The starting design is a nanobody that lies across a largely helical patch of its target, NADP-dependent glutamate dehydrogenase.

Target sequence: MDQTYSLESFLNHVQKRDPNQTEFAQAVREVMTTLWPFLEQNPKYRQMSLLERLVEPERVIQFRVVWVDDRNQIQVNRAWRVQFSSAIGPYKGGMRFHPSVNLSILKFLGFEQTFKNALTTLPMGGGKGGSDFDPKGKSEGEVMRFLPGADDRALSSSGRGYRRSGR

Starting nanobody: QVQLAETGGGLVQPGGARTLSCAASESLHNLLSIGWYRQAPGKPRELVAEILPGGIELYGDSLKGRFTISRDNAANTVNLQMNNLAPEDTALYYCNAVRIRNHIFRNYWGQGTQVTVSS

Computed backbone of the complex, before any changes:
């Protein structure tokens, strides 16, 4: 068997490409470990370029969100939208807001949603976007001043709701 | 059980085009893959095109960009647009889906639809 198709060599390639994205790398390991017997049984999948296409998002948009807090101080948050496919998945949801949110987490969520619909009996939905904004401890007014910046740049024609992460 | 129903086969002149459609009884998002295979008389069944998670398209080597697979999530169908058809494209075309549950992979096949390209 060609060792360039080994699970571990592929996982090392993913980590080498994005060495600081530990959450994403772990999601790739979990999903690919489940899929590897299927991939091995089907020679048409024995190519590195296909494996790379399975784990690489089609598009990542990073943007800033500027808002004014209740102390009249300008605050700056970072936000992202991650798309694994231009064909939109089945989940309808908004962005995730939590101080732990970063690109690695959002890539993890988008990748897992892409594969969990196929791998489990429970369809999983989730926003493929989010921000490090922490709504916990914010006033209703502060959230309302944050949200337009987060929604405007990530908005589809259908609009998207605010979502709080409980992680 | 995933049930697959193909439509769109028939007789086509060389150089012509045809669209095959496959309706699935289960949401396309619950499938590990869905796509098309074909089998000409006396030949093994071969991949034509399939869609993997993330919308990744894989095509058989012999098709050289003449065929395009697409999915319609609202109709729960997978379509195969075939252009510039030639006699060697004459085959029984099968819809195929793969589902995984509890680490078990199962293939599901439609009955097939015949495409005949007459010279």
């Amino acid at each position: 068997m060609d060792q360039t198709y080994s699970l571990e060599s592929f996982l090392n390639h993913v980590q080498k490409r994005d060495p600081n994205q530990t959450e994403f790398a772990q999601a790739v390991r979990e999903v690919m470990t489940t899929l590897w017997p299927f991939l091995e049984q089907n020679p048409k999948y024995r190519q590195m370029s296909l494996l790379e296409r399975l784990v690489e998002p089609e598009r990542v948009i990073q943007f800033r969100v500027v808002w004014v807090d209740d102390r009249n101080q300008i605050q700056v948050n970072r936000a992202w939208r991650v798309q694994f496919s231009s064909a939109i998945g089945p989940y309808k949801g908004g962005m995730r807001f939590h101080p732990s949110v970063n690109l690695s987490i959002l890539k993890f969520l988008g990748f897992e949603q892409t594969f969990k619909n196929a791998l489990t009996t429970l369809p999983m939905g989730g926003g493929k976007g989010g921000s490090d904004f922490d709504p916990k401890g914010k006033s209703e007014g502060e959230v309302m001043r944050f949200l337009p910046g987060a929604d405007d740049r990530a908005l589809s024609s259908s609009g998207r709701g605010y979502r709080r992460s409980g992680r | 059980q995933v049930q697959l129903a193909e439509t769109g086969g028939g007789l086509v002149q060389p150089g012509g085009a045809r669209t095959l459609s496959c309706a699935a009884s289960e949401s396309l998002h619950n499938l590990l893959s869905i796509g098309w295979y074909r089998q000409a008389p006396g030949k093994p069944r071969e991949l034509v095109a399939e869609i993997l998670p993330g919308g990744i398209e894989l095509y058989g080597d012999s098709l050289k960009g003449r065929f395009t697979i697409s999915r319609d999530n609202a109709a729960n169908t997978v379509n195969l647009q075939m252009n510039n058809l030639a006699p060697e494209d004459t085959a029984l075309y099968y819809c195929n889906a793969v589902r995984i549950r509890n680490h078990i992979f199962r293939n599901y096949w439609g009955q097939g639809t015949q495409v005949t390209v007459s010279s």

Residues are numbered sequentially along each chain, not by an antibody scheme. The binder's Leu32 in CDR1, with Val98 and Phe105 in CDR3, gathers around target Phe38. CDR2 covers target Tyr45, Leu50, Leu54 and Phe115, and its Glu50 forms a salt bridge with target Lys44. Every structure and outcome here is a computed view of the interface, not a laboratory measurement. Each design modifies the incumbent, the best binder so far.

The first design is Leu32→Val + Leu52→Gly + Gly54→Lys. Leu32 rests on target Leu35 and Phe38; in CDR2, Leu52 rests on target Tyr45 and Leu50, and Gly54's backbone hydrogen-bonds to target Ser85. Versus the incumbent, this variant is predicted to be the weaker binder. It docks differently, with Lys54 against target Glu140. Shrinking two leucines may undermine the original site, though the three effects cannot be separated.

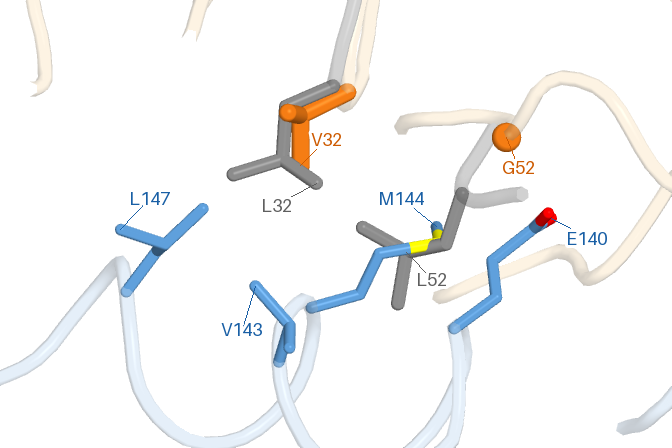
Leu32→Val and Leu52→Gly near target Glu140, Val143, Met144 and Leu147, with the old binder overlaid on the new pose (old side chains gray, new orange, target blue). Throughout, dashed lines are the polar contacts of just the one model drawn; a bond that most other predictions lack is treated as absent in the text.

Leu31→Phe alters a CDR1 residue that only grazes target Ala118. The modelled interface becomes neither clearly stronger nor weaker, so the incumbent stays. Binder His29 picks up target Asn117, but the new ring apparently finds little to touch.

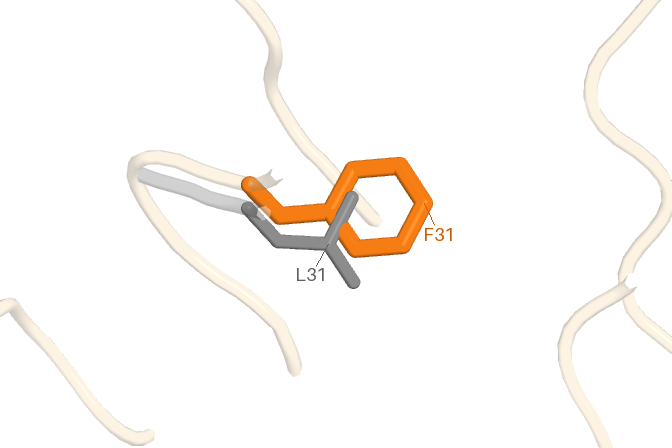
Leu31→Phe, with no target residue close enough to draw.

In Asn30→Phe + Leu58→Trp + Phe105→Ser, CDR1's Asn30 starts out skimming target Asn117 and Ala118, CDR2's Leu58 lies on target Tyr45, and Phe105 covers target Leu35 and Phe38. The combination greatly weakens predicted binding. No reliable pose emerges, so lost aromatic packing at position 105 is only a possible cause.

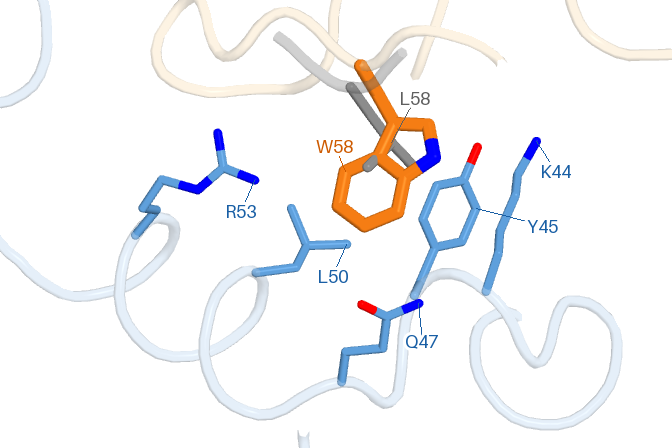
Leu58→Trp with target Lys44, Tyr45, Gln47, Leu50 and Arg53.

Leu32→Arg + His103→Leu + Phe105→Tyr changes both residues touching target Leu35, plus the CDR3 histidine against target Thr34. The binder's computed hold is far weaker. Its placement is uncertain; putting a charge and a hydroxyl into a nonpolar patch could be costly.

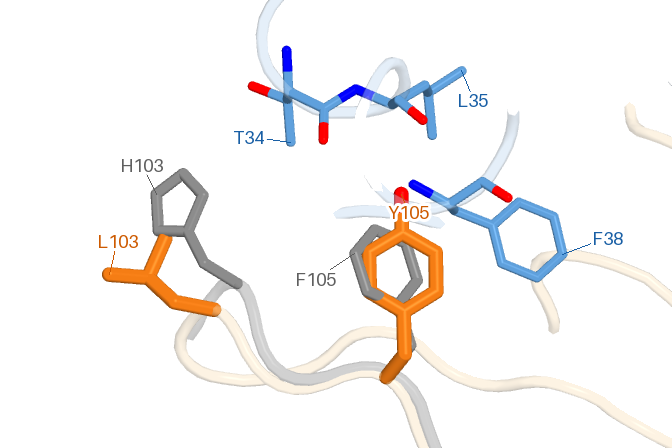
Phe105→Tyr and His103→Leu overlaid on the earlier pose, with target Thr34, Leu35 and Phe38.

Glu57→Gln removes a CDR2 charge at the fringe of target Arg53. The complex is expected to form about as readily, and the replacement is not kept. Glutamine is equally peripheral, suggesting that the charge contributes little.

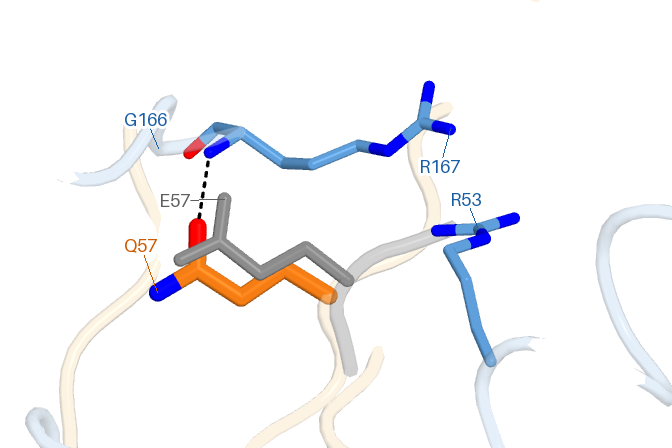
Glu57→Gln with target Arg53, Gly166 and Arg167.

Gly54→Val adds a side chain where the binder's backbone bonds to target Ser85. Against the incumbent, this is predicted to be the weaker binder. Valine keeps that bond and adds packing against target Leu54, Thr114 and Phe115, so the contacts do not explain the loss. The loop may need a backbone shape that glycine adopts more easily.

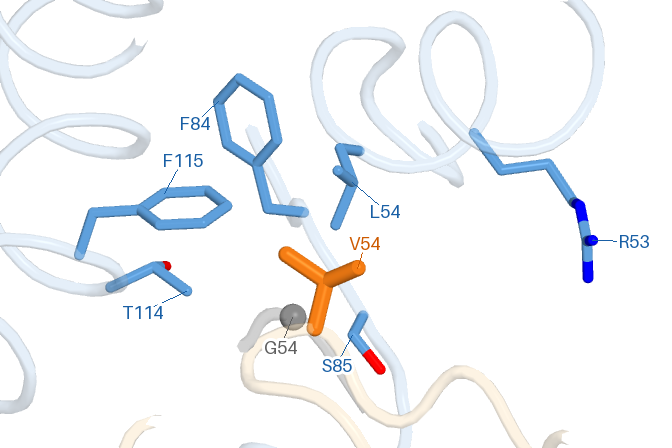
Gly54→Val with target Leu54, Ser85, Thr114 and Phe115.

Leu52→Phe enlarges the residue resting on target Tyr45 and Leu50. The modelled interface becomes stronger, and this design becomes the incumbent. The ring keeps both partners and reaches target Phe38, probably filling this hydrophobic space more fully. Binder Leu47 and Leu58 also meet target Met48, while Glu50 loses its salt bridge.

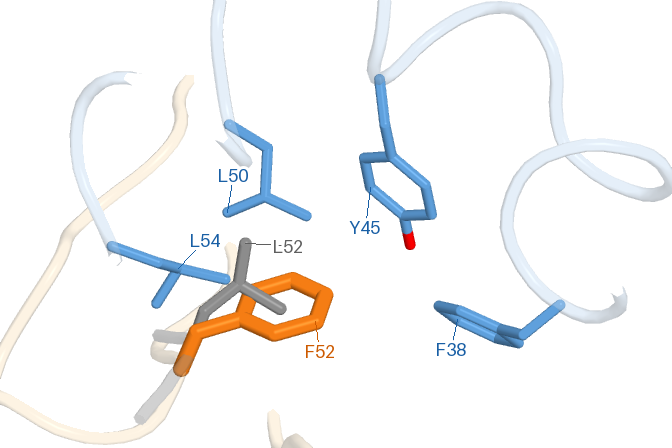
Leu52→Phe with target Phe38, Tyr45, Leu50 and Leu54.

Pro53→Ser changes the CDR2 residue seated on target Phe115. It sharply weakens predicted binding. Serine loses that contact and merely brushes target Leu54, Thr114 and Ala118, although Glu50's salt bridge returns. Proline likely supplies both a nonpolar surface and a restrained backbone.

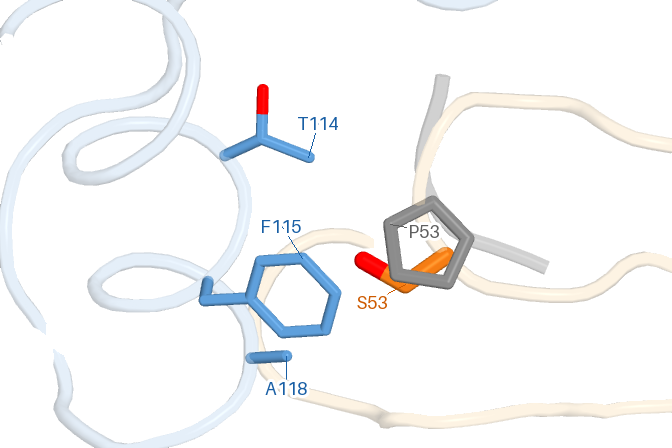
Pro53→Ser with target Thr114, Phe115 and Ala118.

Gly54→Val now appears alongside Phe52, where the glycine lightly touches target Phe84, Ser85, Ser86 and Thr114. The computed hold is much weaker. Valine presses on target Ser85 and Thr114 and makes a backbone hydrogen bond to the serine, so the cost again seems to lie in loop geometry or crowding.

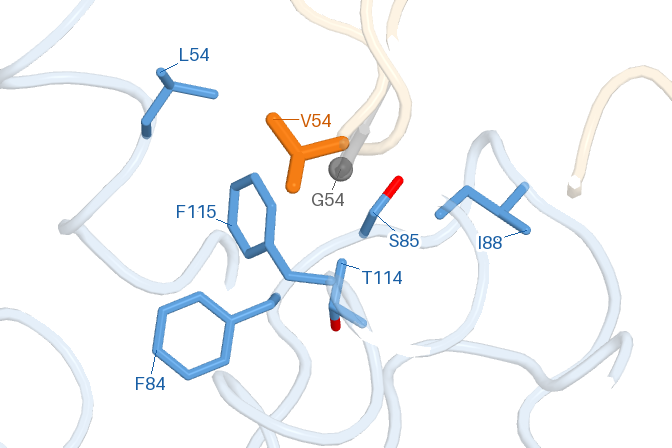
Gly54→Val with target Phe84, Ser85, Thr114 and Phe115.

Asn30→Gly removes a side chain skimming target Asn117, Ala118 and Thr120. The complex is expected to form about as readily, leaving the incumbent in place. Glycine has the same faint contacts, so the amide appears dispensable.

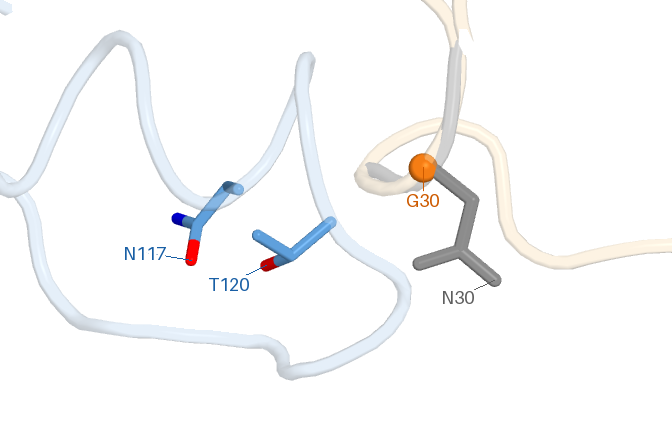
Asn30→Gly with target Asn117 and Thr120.

Asn30→Phe + Phe52→Val + Ile100→Leu changes that same asparagine, the ring against target Phe38, Tyr45 and Leu50, and a CDR3 residue on target Leu119. Versus the incumbent, the variant is predicted to bind far more weakly. Phe30 reaches target Thr121 and Leu100 retains its partner, but Val52 hardly reaches target Tyr45 and Leu50. Lost bulk at position 52 is a plausible cause, though it is not isolated.

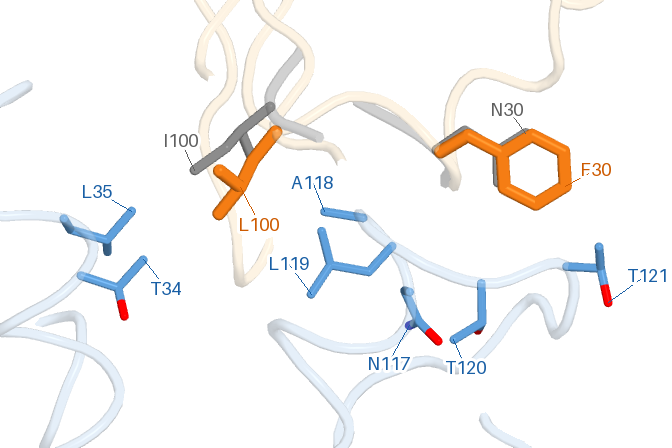
Asn30→Phe and Ile100→Leu with target Thr34, Leu119 and Thr121.

Next comes Glu50→Met + Ile56→Ala + Phe105→Met. Glu50 hydrogen-bonds to target Tyr45, CDR2's Ile56 leans on target Arg53 and Leu54, and Phe105 covers target Leu35, Pro37 and Phe38. The modelled interface becomes far weaker. With three contact points disturbed and no dependable pose, blame cannot be assigned.

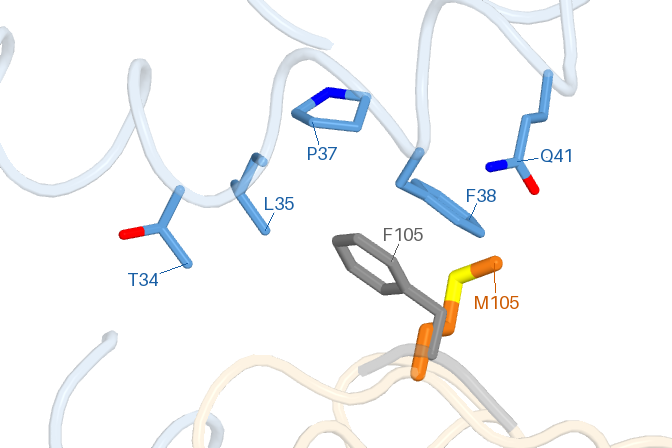
Phe105→Met overlaid on the earlier pose, with target Leu35, Pro37 and Phe38.

Ile56→Val trims one carbon from the side chain on target Arg53 and Leu54. It has little effect on predicted binding and is not adopted. Valine keeps both contacts, so it seems large enough. Binder Phe52 trades target Phe38 for Leu54, and the contacts with target Met48 disappear without evident cost.

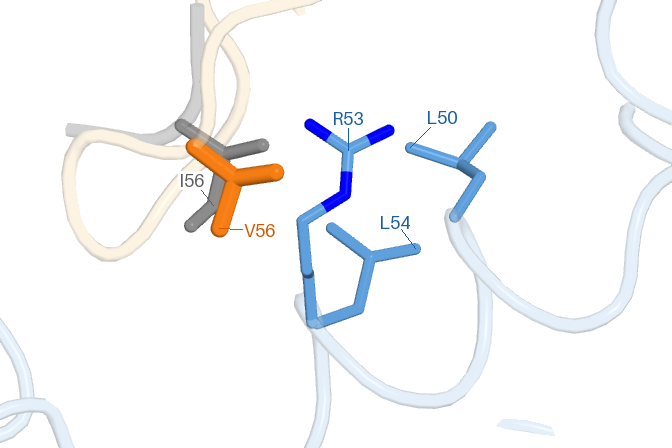
Ile56→Val with target Leu50, Arg53 and Leu54.

Arg101→Lys alters a CDR3 residue that hydrogen-bonds to the backbone of target Ala118 and lies against target Leu119. The computed hold is essentially unchanged, and arginine stays. Lysine makes no lasting contact, suggesting that these interactions bring little net benefit.

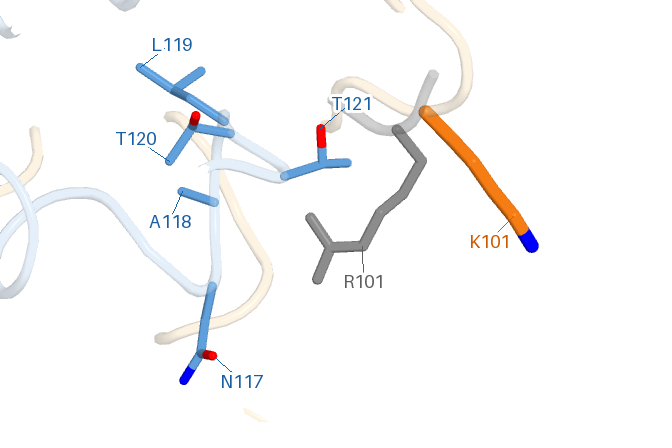
Arg101→Lys with target Asn117 through Thr121.

Phe52→Tyr + His103→Val + Phe105→Ser changes two rings touching target Phe38 and the histidine on target Thr34. The complex is expected to form far less readily. The binder cannot be placed with confidence; losing the ring at 105 or burying a hydroxyl at 52 might contribute.

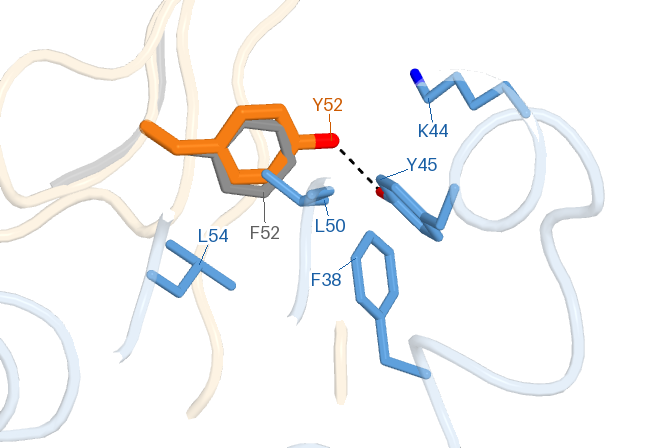
Phe52→Tyr with target Phe38, Tyr45, Leu50 and Leu54.

Leu32→Phe + Gly54→Leu + Arg101→Tyr replaces the leucine on target Leu35 and Phe38, the glycine near target Ser85, and the arginine bonded to target Ala118. Compared with the incumbent, this is predicted to be a much weaker binder. The pose shifts: Phe32 meets target Tyr45 and Phe115, the new leucine meets target Leu54, Phe84 and Ser85, and Tyr101 grazes target Leu119. Binder Glu50 loses target Tyr45. The added bulk may push the binder out of register.

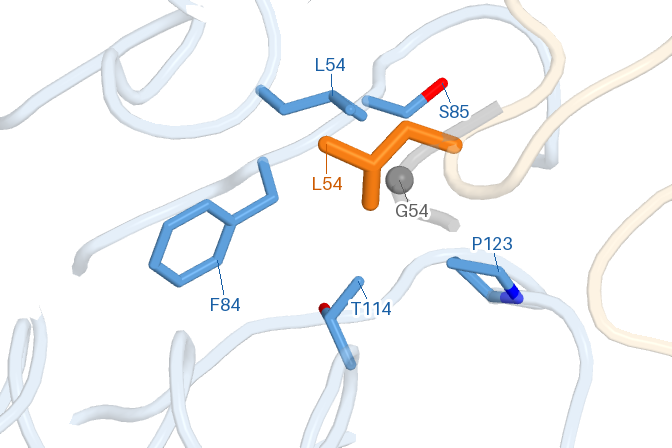
Gly54→Leu with target Leu54, Phe84, Ser85 and Thr114.

In Ser33→Ile + Ile56→Val + Ile100→Tyr, CDR1's Ser33 begins without a steady partner, Ile56 touches target Arg53 and Leu54, and Ile100 touches target Leu119. The modelled interface becomes stronger, and all three replacements enter the incumbent. Ile33 nestles against target Phe38 and Tyr45, Val56 keeps its partners, and Tyr100 spans target Thr34 and Leu119. Since Ile56→Val alone changes little, the gain probably comes from packing at 33, 100 or both.

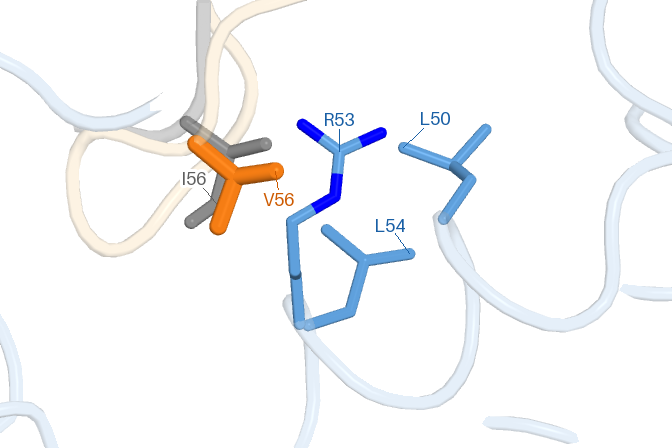
Ile56→Val with target Leu50, Arg53 and Leu54.

Leu31→Gln + Pro53→Leu + Tyr100→Met changes the leucine grazing target Ala118, the proline on target Phe115, and the tyrosine on target Thr34 and Leu119. It greatly weakens predicted binding. Gln31 and Met100 keep those partners, and Leu53 spreads over target Thr114, Phe115 and Ala118, while binder Arg101 loses a hydrogen bond to target Thr120. Losing proline's rigidity would fit the earlier serine result, but is not isolated here.

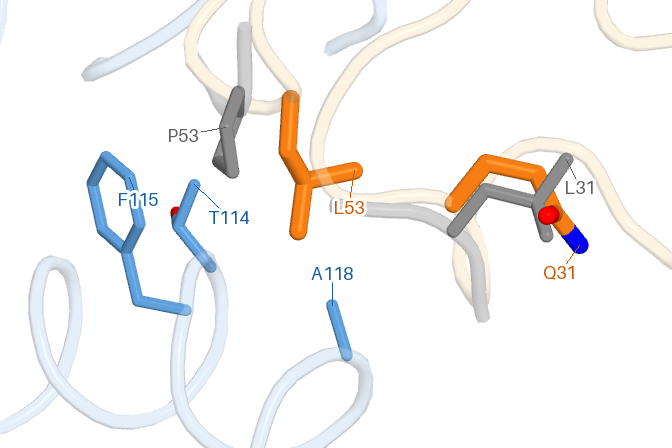
Pro53→Leu and Leu31→Gln with target Thr114, Phe115 and Ala118.

The best design overall carries Ser33→Ile + Leu52→Phe + Ile56→Val + Ile100→Tyr. It has a confidently modelled interface and is predicted to bind far better than the starting nanobody.

Final nanobody: QVQLAETGGGLVQPGGARTLSCAASESLHNLLIIGWYRQAPGKPRELVAEIFPGGVELYGDSLKGRFTISRDNAANTVNLQMNNLAPEDTALYYCNAVRYRNHIFRNYWGQGTQVTVSS

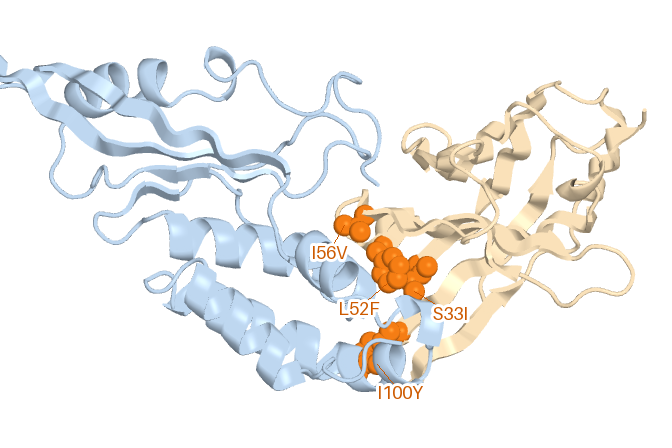
The final complex, with the target pale blue, the binder pale orange, and side chains that differ from the start as orange spheres.

For this target, the predictions favor close nonpolar packing around its Phe38, Tyr45 and Leu50. On the binder, phenylalanine at 52 has the clearest support, while isoleucine at 33 and tyrosine at 100 are supported only in combination. Leu32 and Phe105 look worth keeping, since every design replacing either fares worse, though always with other replacements present. Isoleucine or valine serves at 56, and Glu50 retains its hydrogen bond to target Tyr45 even though its salt bridge appears expendable. Binder positions 30, 31, 57 and 101 tolerate the single replacements tried. The predictions also favor keeping Pro53 and Gly54: avoid larger side chains there, even when they add contacts, because the shape of the loop probably matters more.